The starting design is an antibody Fv modelled against a Bacillota protein containing a putative MazG NTP pyrophosphohydrolase catalytic core domain. All structures and binding effects here come from computation, not experiment.

Target: MDNAFKSVVTERQRQDIKWGEQNHRPMEWMGILGEEFGELCQAVNETHFNNGPEERVKGGYANMRAEAVQVAAVAISFIEALDRRYSAGDPDET

Starting design: VH: EVQLVQSGAEVKKPGESLKISCKGSGYIALRSLFGWVRQMPGKGLEWMGIIMLFDSSTRYSPSFQGQVTISADKSITTAYLQWSSLKASDTAMYYCARDGDKGYSELHHWGQGTLVTVSS VL: DIVMTQTPLSSPVTLGQPASISCRSSQSLNVSEDLTGLYWLQQRPGQPPRLLIYEASNRVSGVPDRFSGSGAGTDFTLKISRVEAEDVGVYYCMQALQYPLTFGGGTKVEIK

Backbone model:
């Protein structure tokens, strides 16, 4: 497993420690993933445009990488929640 | 900027009920966790439990399970800590604390504390 | 529960001199090679706690660089390279590897 996959696995483990098993509804997952994507967008924007002082922040690469890892880990959590929801036979997905 | 403002100090008698509050302001993420920490006079810190404001799910320290109730009202971004029947041993400072917006620090943002005094 | 043991209980220090605080956990706090569940808090007299260091060695934004954290596994250290008057207070280590979160007993740093 390469460094990217290891990083995502580590973040998934951190999420389980912090929040436990997460069984949000799909609309709620959409909001959560949107939050993380917004953070990634901000990191890329700050790196590309140098829009202000980077207070005690590691280089732009490190921040962009960390946010991308978080987006991926949230998406995996969403998949896991979907699998639990549908394997439990819950037909209400509206 | 994230701020946590707790309700004011309380003086109570044994057997009375009490509910104290912690209101968050600033950016509050969907999965924000609000935690409660006790500090008995002259003693260290004790983690009591947490609540996720979004869905009101809770997790308690075994030492506090069944002794207190943690709840929330997400419409006003407020977490609560409640006793149904106070004991003199509940005399302490109670802090609320919230997870960080970046990174993985539990208890990153702290309220000012609520002093609860329970005496006859 | 993970037991956290801090030493010393009290650390009187001359202004401008270093201070070193040790924290030992009852089990490894390593989640992975890159993630350690150890945190340091500062509580100044009459104030709420303040997070200084997360994941063993990372300073929270706004924390002076005279504070540094190190260690892995079960042994961790917080160092203050040159103690200033504002550094007086009680320092706690905390593990956030698993619930319940647990704290060390605290180390009081004071000026002698």
């Amino acid at each position: 497993m390469d460094n990217a996959f290891k990083s995502v696995v580590t973040e998934r483990q951190r999420q389980d420690i912090k929040w436990g098993e997460q069984n949000h509804r799909p609309m709620e997952w959409m909001g959560i993933l949107g939050e993380e994507f917004g953070e990634l967008c901000q990191a890329v924007n700050e790196t590309h445009f140098n829009n202000g002082p980077e207070e005690r922040v590691k280089g732009g690469y490190a921040n962009m990488r960390a946010e991308a890892v978080q987006v991926a880990a949230v998406a995996i959590s969403f998949i896991e929640a979907l699998d639990r929801r549908y394997s439990a036979g819950d037909p209400d997905e509206t | 900027e994230v701020q946590l403002v707790q309700s004011g100090a309380e003086v109570k008698k044994p057997g009375e009920s009490l509910k104290i509050s912690c209101k968050g302001s600033g950016y509050i993420a969907l999965r924000s966790l609000f935690g409660w920490v006790r500090q008995m006079p002259g003693k260290g810190l004790e983690w009591m439990g947490i609540i996720m404001l979004f869905d009101s799910s809770t997790r308690y320290s075994p030492s506090f399970q069944g002794q207190v109730t943690i709840s929330a009202d997400k419409s006003i971004t407020t977490a609560y800590l409640q006793w149904s029947s106070l004991k003199a041993s509940d005399t302490a400072m109670y802090y609320c604390a919230r997870d960080g917006d970046k990174g993985y620090s539990e208890l990153h943002h702290w309220g000012q504390g609520t002093l609860v005094t329970v005496s006859s | 529960d993970i037991v956290m043991t801090q030493t010393p209980l009290s650390s009187p220090v001359t202004l401008g001199q270093p201070a070193s605080i040790s924290c030992r956990s009852s089990q490894s706090l390593n989640v992975s090679e890159d993630l350690t569940g150890l945190y340091w808090l500062q509580q100044r007299p009459g104030q709420p706690p303040r997070l200084l260091i997360y994941e063993a060695s990372n300073r929270v934004s706004g924390v002076p660089d005279r504070f540094s954290g190190s260690g892995a596994g079960t042994d961790f250290t917080l160092k203050i390279s040159r103690v200033e008057a504002e550094d007086v207070g009680v320092y706690y280590c905390m593990q956030a590897l698993q619930y319940p979160l647990t704290f060390g007993g605290g180390t009081k740093v004071e000026i002698k």

Numbering runs sequentially along each chain, and binder residues are marked heavy or light. The Fv sits on a mostly helical surface. Heavy L30 and R31 in CDR-H1 meet target I32 and its acidic neighbours, with heavy R31 also reaching target W19 and Q22. CDR-H2 rests against target H24 and E28, while CDR-H3 pairs charges with target K18 and E67. The light chain follows the target helix from T10 to K18. Each candidate is compared with its parent, the best design so far.

## Candidate 1

Should heavy K102Y with heavy Y104D be a priority to make?

Prediction: Not particularly; computed binding is about the same, so the parent stays. Heavy 102 trades a salt bridge with target E67 for packing and hydrogen bonding with target E39. Heavy 104, previously without steady contact, grazes the target, while light E55 loses its salt bridge to target R14. Gains and losses may cancel.

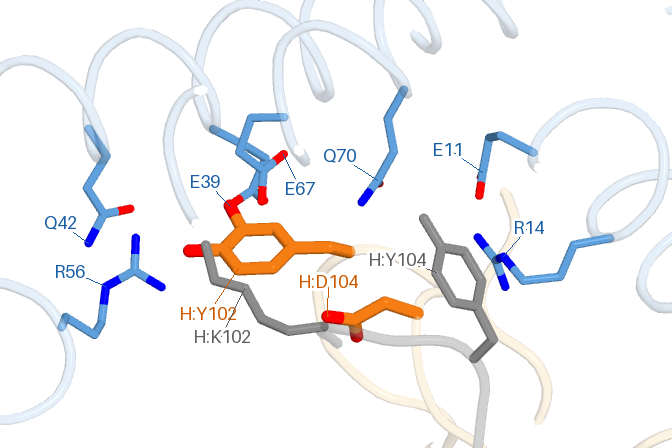
Heavy K102Y and Y104D near target R14, E39 and E67, with old side chains gray, new ones orange and target residues blue. Only one of the repeated predictions is pictured each time, with dashes for its possible hydrogen bonds; the text goes by what most predictions agree on, which may be fewer bonds.

## Candidate 2

Good or bad for binding: heavy Y27Q with light Y99F?

Prediction: Neither, in the model, and the parent stays. Heavy 27 loses its hydrogen bond to target E35, and light 99 its bond to the target K18 backbone. These bonds may add little because water can replace them.

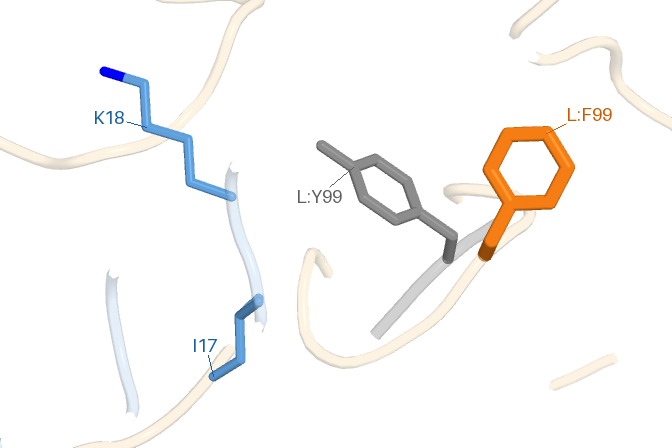
Light Y99F beside target I17 and K18.

## Candidate 3

Could heavy D99N with light V31L weaken the interaction?

Prediction: Unlikely; it is expected to stay similar, and neither mutation is kept. Heavy N99 still lies against target K18 but lacks the salt bridge. Light L31 adds target R14 to its contacts with target Q13 and I17. Either the bridge matters little or other changes compensate.

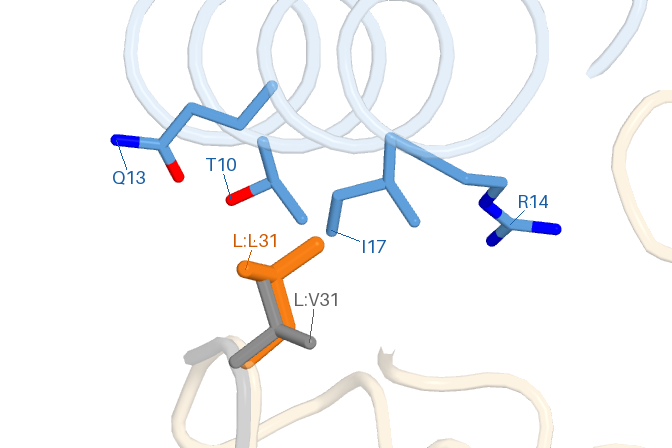
Light V31L among target T10, Q13, R14 and I17.

## Candidate 4

Are heavy G100D and Y104H tolerated together without loss of affinity?

Prediction: Yes, with predicted affinity about unchanged, so the parent stays. Heavy 100 only skims target K18 before and after, and heavy 104 comes just within reach of target Q70. Both CDR-H3 side chains seem peripheral.

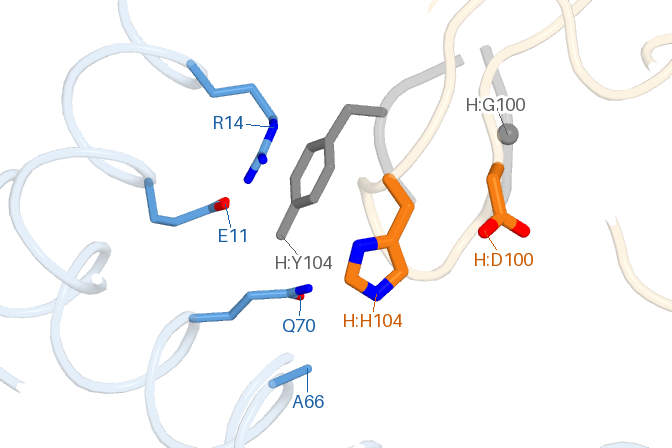
Heavy G100D and Y104H with target E11, R14, A66 and Q70.

## Candidate 5

Does heavy F54L reduce affinity for the target?

Prediction: No, modelled affinity increases, and this becomes the parent. Leucine keeps phenylalanine's CDR-H2 contacts with target H24 and E28, and heavy M52 now also meets target H24. A smaller, nonaromatic side chain may let the loop settle more comfortably.

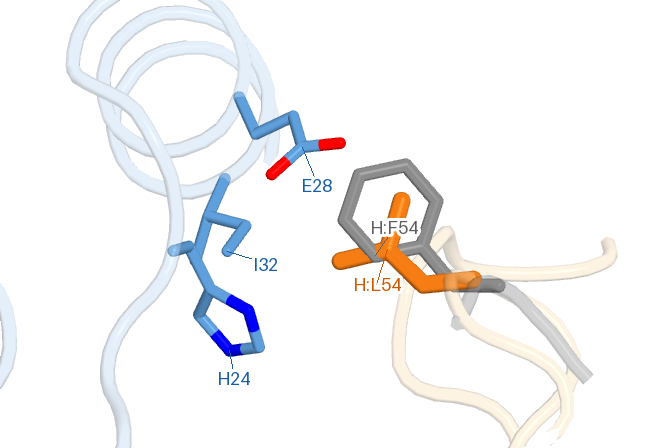
Heavy F54L beside target H24, E28 and I32.

## Candidate 6

Should heavy R31K with heavy L54F be prioritized?

Prediction: No; predicted binding falls sharply, and the pair is dropped. In the parent, heavy R31 lies against target W19 and I32 and hydrogen-bonds to target Q22, while heavy L54 meets target H24 and E28. The candidate cannot be placed reliably, so contacts cannot explain the loss. Undoing the favorable leucine plausibly contributes, but the lysine's share is unknown.

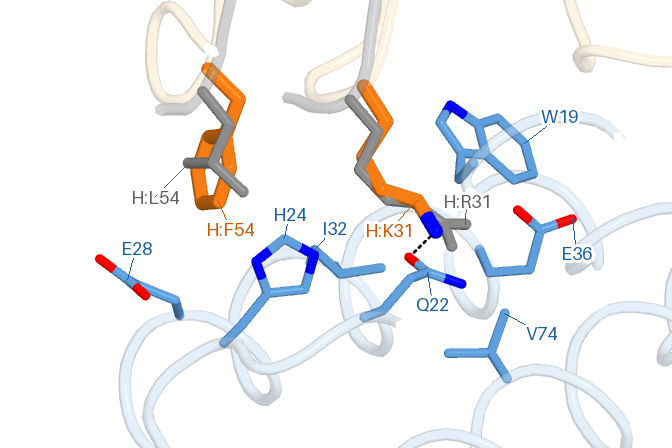
Heavy R31K and L54F with target W19, Q22, H24, E28 and I32.

## Candidate 7

Is heavy E106K with light L35I good or bad for binding?

Prediction: Neither; computed binding holds level, and the parent stays. Heavy 106 goes from grazing target K18 to resting against it, and light I35 keeps leucine's contacts with target T10, Q13 and R14. New polar contacts elsewhere bring no net gain, perhaps offset by placing lysine beside lysine.

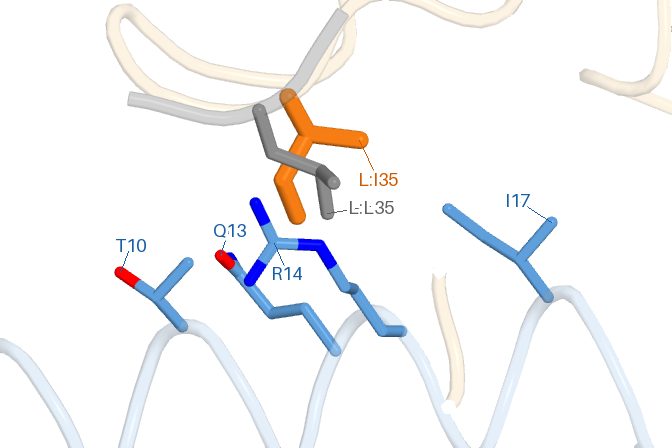
Light L35I against target T10, Q13, R14 and I17.

## Candidate 8

Could light N30T with light G37L weaken the interaction?

Prediction: Unlikely; the pair is predicted to strengthen it, and both mutations enter the parent. Light 30 makes no lasting contact either way. Light L37 reaches target I17, where glycine offers no side chain. Covering that hydrophobic residue is a plausible source of the gain, though these CDR-L1 mutations are not tested separately.

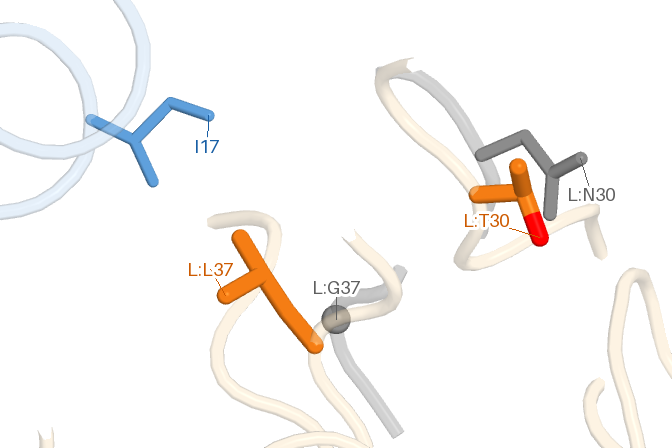
Light G37L and N30T with target I17.

## Candidate 9

Is heavy R31Y tolerated without loss of affinity?

Prediction: No, predicted affinity drops steeply, and arginine stays. Tyrosine preserves packing with target W19 and I32, but the hydrogen bond to target Q22 and the backbone bond to target W19 disappear. The salt bridge with target E36 becomes a hydrogen bond. Packing alone seems insufficient where arginine also supplies positive charge and well-placed hydrogen-bond donors.

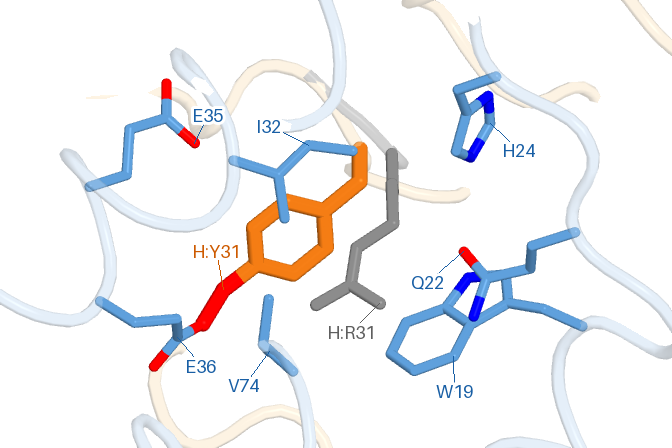
Heavy R31Y among target W19, Q22, I32 and E36.

## Candidate 10

Do heavy A29V and G103F together reduce affinity?

Prediction: Yes, modelled affinity decreases, and neither is kept. Heavy V29 makes fuller contact with target E35 than alanine does. Heavy 103 loses its backbone hydrogen bond to target K18, and the new ring finds no stable partner. CDR-H3 may need glycine's flexibility here, although either mutation could be responsible.

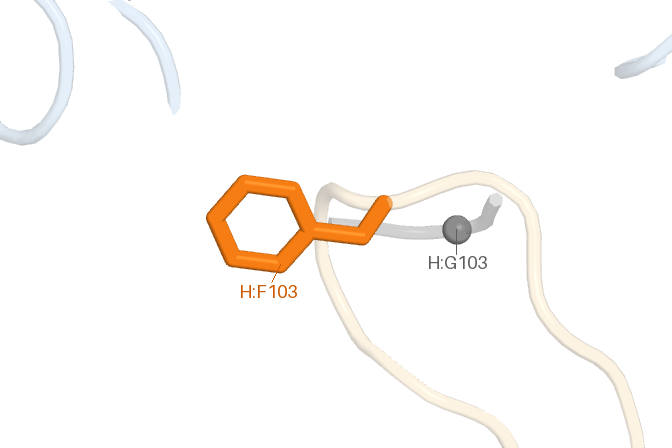
Heavy G103F, with the parent overlaid on the new pose and no target residue near enough to draw.

## Candidate 11

Does heavy L54M deserve priority?

Prediction: No particular reason; expected binding is similar, so leucine stays. Methionine keeps contact with target H24 and exchanges target E28 for I32. This fits a position that accepts nonaromatic hydrophobic side chains of moderate size.

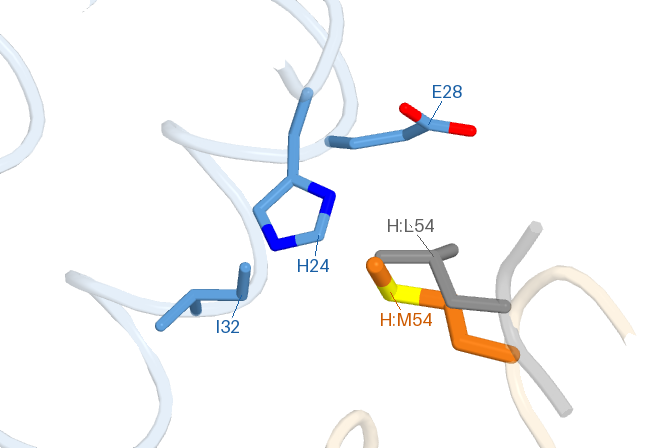
Heavy L54M near target H24, E28 and I32.

## Candidate 12

Good or bad for binding: heavy A29V with heavy L30R?

Prediction: Neither, as computed, and the parent stays. Heavy V29 again presses against target E35. Heavy R30 retains leucine's contacts, adding a salt bridge to target E35 and a hydrogen bond to the target G31 backbone. However, heavy R31 loses its bridge to target E36, so the adjacent arginines may compete. The tolerance of valine here also points toward heavy G103F as the liability in candidate 10.

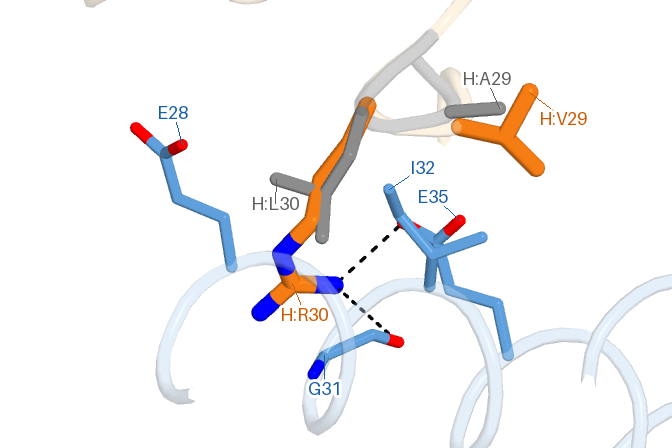
Heavy L30R and A29V beside target E28, G31, I32 and E35.

## Candidate 13

Could heavy S105A weaken the interaction?

Prediction: Unlikely; modelled binding stays similar, and the parent is retained. Serine only brushes target K18, and alanine has no persistent contact, suggesting that this CDR-H3 hydroxyl contributes little.

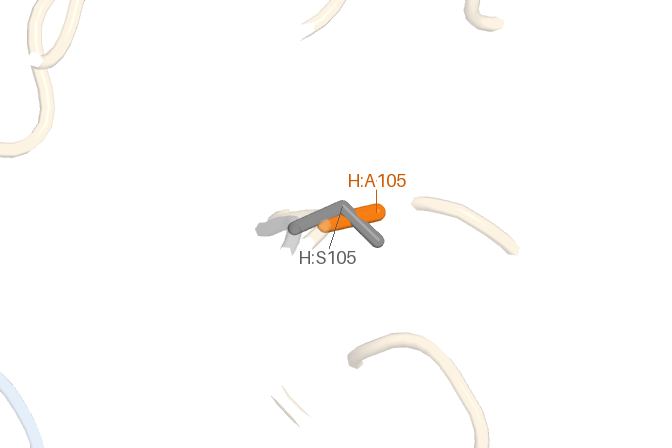
Heavy S105A, with no target residue close enough to show.

## Candidate 14

Can the binder take heavy R31D and K102E without losing affinity?

Prediction: No, the predicted loss is large, and both are discarded. Heavy D31 keeps the backbone bond to target W19 but loses arginine's side-chain contacts and sits near the like-charged target E35. Heavy E102 forfeits the salt bridge to target E67. Repulsion from this acidic surface is a likely cause, though the cost cannot be divided between the charge reversals.

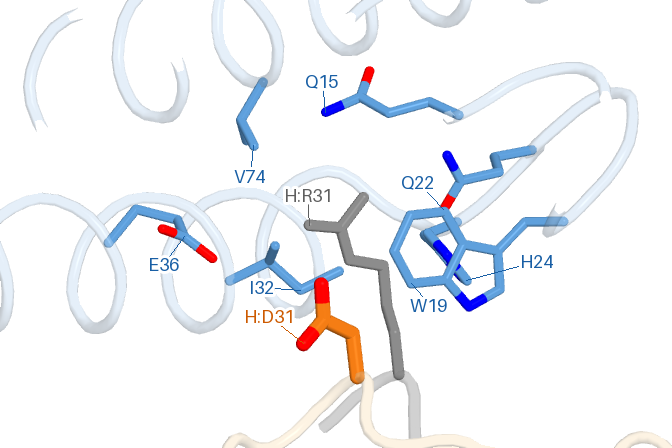
Heavy R31D with target W19, Q22, I32 and E36.

## Candidate 15

Does heavy L33V reduce affinity for the target?

Prediction: Yes, computed affinity decreases, so leucine stays. In the parent it nestles against target K18 and W19, which valine scarcely reaches. Both side chains are hydrophobic, so leucine's extra length probably matters for covering the lysine's carbon chain and the tryptophan ring.

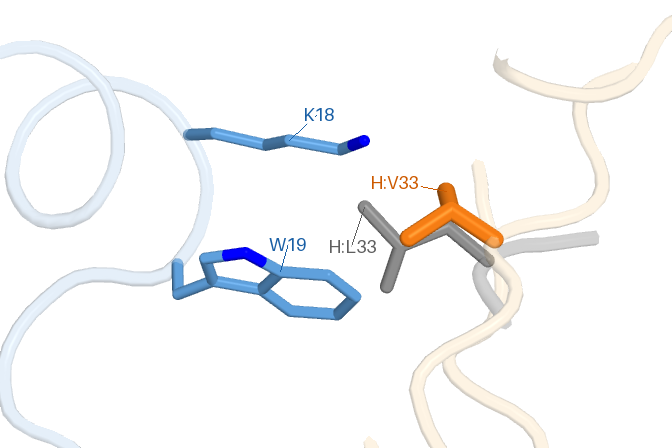
Heavy L33V beside target K18 and W19.

## Candidate 16

Should heavy E106Y with light S32T be prioritized?

Prediction: Yes; predicted binding rises, and both join the parent. Heavy Y106 lies against target K18, which glutamate only grazes, and the backbones of heavy K102 and S105 gain hydrogen bonds to that lysine. Light 32 stays marginal, skimming target Q13 but no longer T10. Closer enclosure of target K18 may outweigh losses elsewhere, including the heavy R31 bridge to target E36, but neither mutation is isolated.

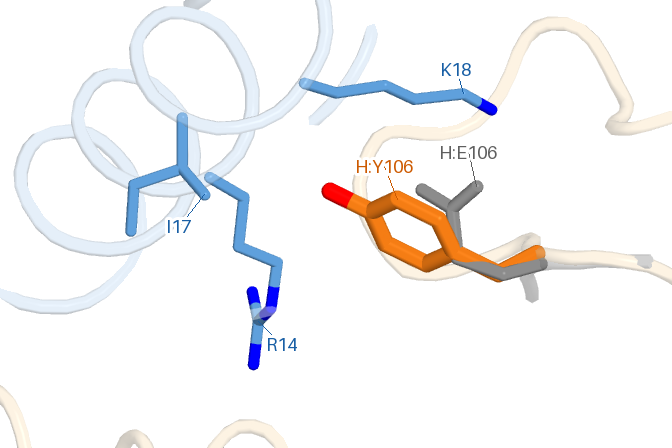
Heavy E106Y near target R14, I17 and K18.

## Candidate 17

Are heavy Y27F and R31K together good or bad for binding?

Prediction: Bad, in the model, and the parent stays. Without its hydroxyl, heavy 27 loses both hydrogen bonding and packing with target E35. Heavy K31 still meets target W19, I32 and Q22 but loses the backbone bond to target W19. Since candidate 2 tolerates losing heavy Y27, lysine is the likelier cause, suggesting that arginine's shape matters as well as its charge.

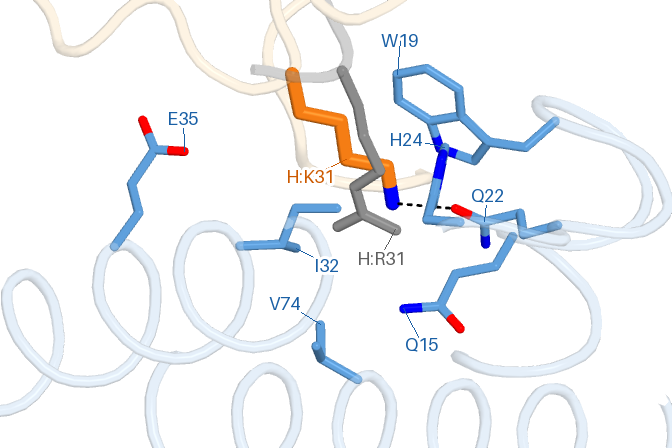
Heavy R31K among target W19, Q22, I32 and E35.

## Candidate 18

Could heavy A29G with heavy D101H weaken the interaction?

Prediction: Unlikely; it is expected to remain similar, and neither is kept. Heavy 29 stays at the fringe of target E35. Heavy H101 removes a negative charge near target E35, E36 and E39, and both packs and hydrogen-bonds with the last of these. The contacts do not explain why this brings no gain.

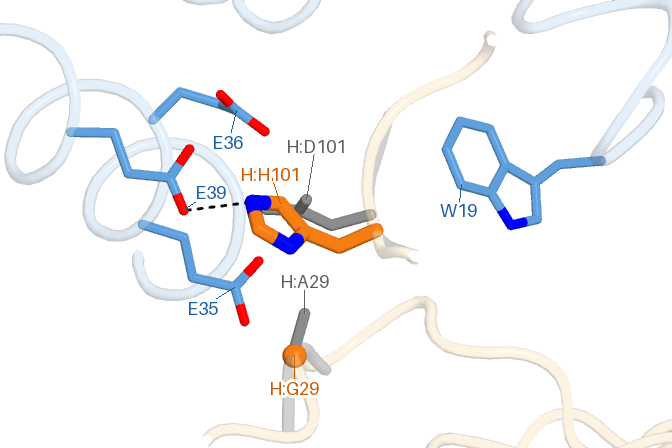
Heavy D101H and A29G with target W19, E35, E36 and E39.

## What this target wants

The best design is candidate 16, carrying heavy F54L and E106Y with light N30T, S32T and G37L. Its predicted binding is far better than the start's, and its interface is modelled with moderate confidence.

Final design: VH: EVQLVQSGAEVKKPGESLKISCKGSGYIALRSLFGWVRQMPGKGLEWMGIIMLLDSSTRYSPSFQGQVTISADKSITTAYLQWSSLKASDTAMYYCARDGDKGYSYLHHWGQGTLVTVSS VL: DIVMTQTPLSSPVTLGQPASISCRSSQSLTVTEDLTLLYWLQQRPGQPPRLLIYEASNRVSGVPDRFSGSGAGTDFTLKISRVEAEDVGVYYCMQALQYPLTFGGGTKVEIK

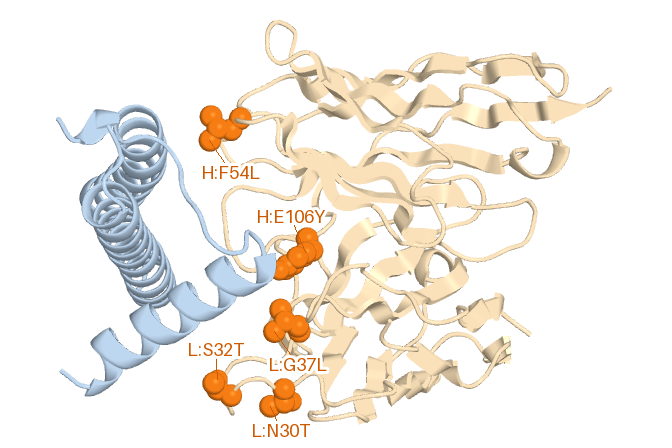
The final complex, with the target pale blue, the binder pale orange and side chains that differ from the start as orange spheres.

The predictions most clearly favor arginine at heavy 31, combining packing against target W19 and I32 with hydrogen bonding to target Q22 beside an acidic patch. Every candidate that replaces it fares worse. They also favor leucine's reach at heavy 33, and leucine or methionine over phenylalanine at heavy 54. Heavy 30 covers target G31, I32 and E35 as either leucine or arginine.

Around target I17 and K18, the favored designs have leucine at light 37, tyrosine at heavy 106 and a CDR-H3 backbone able to hydrogen-bond to the lysine. Both side chains arrive in paired mutations, and light L37 shows no steady contact in the final model, so their individual value is less certain. Complementary charges surround this core: heavy K102 faces target E36, E39 and E67, light E55 faces target R14, and light E33 and D34 face target K6.

The predictions argue against shortening heavy 33, making heavy 31 and 102 acidic together and, more tentatively, putting bulk at heavy 103. Extra polar contacts alone are a poor guide, since several candidates gain them with no improvement in computed binding.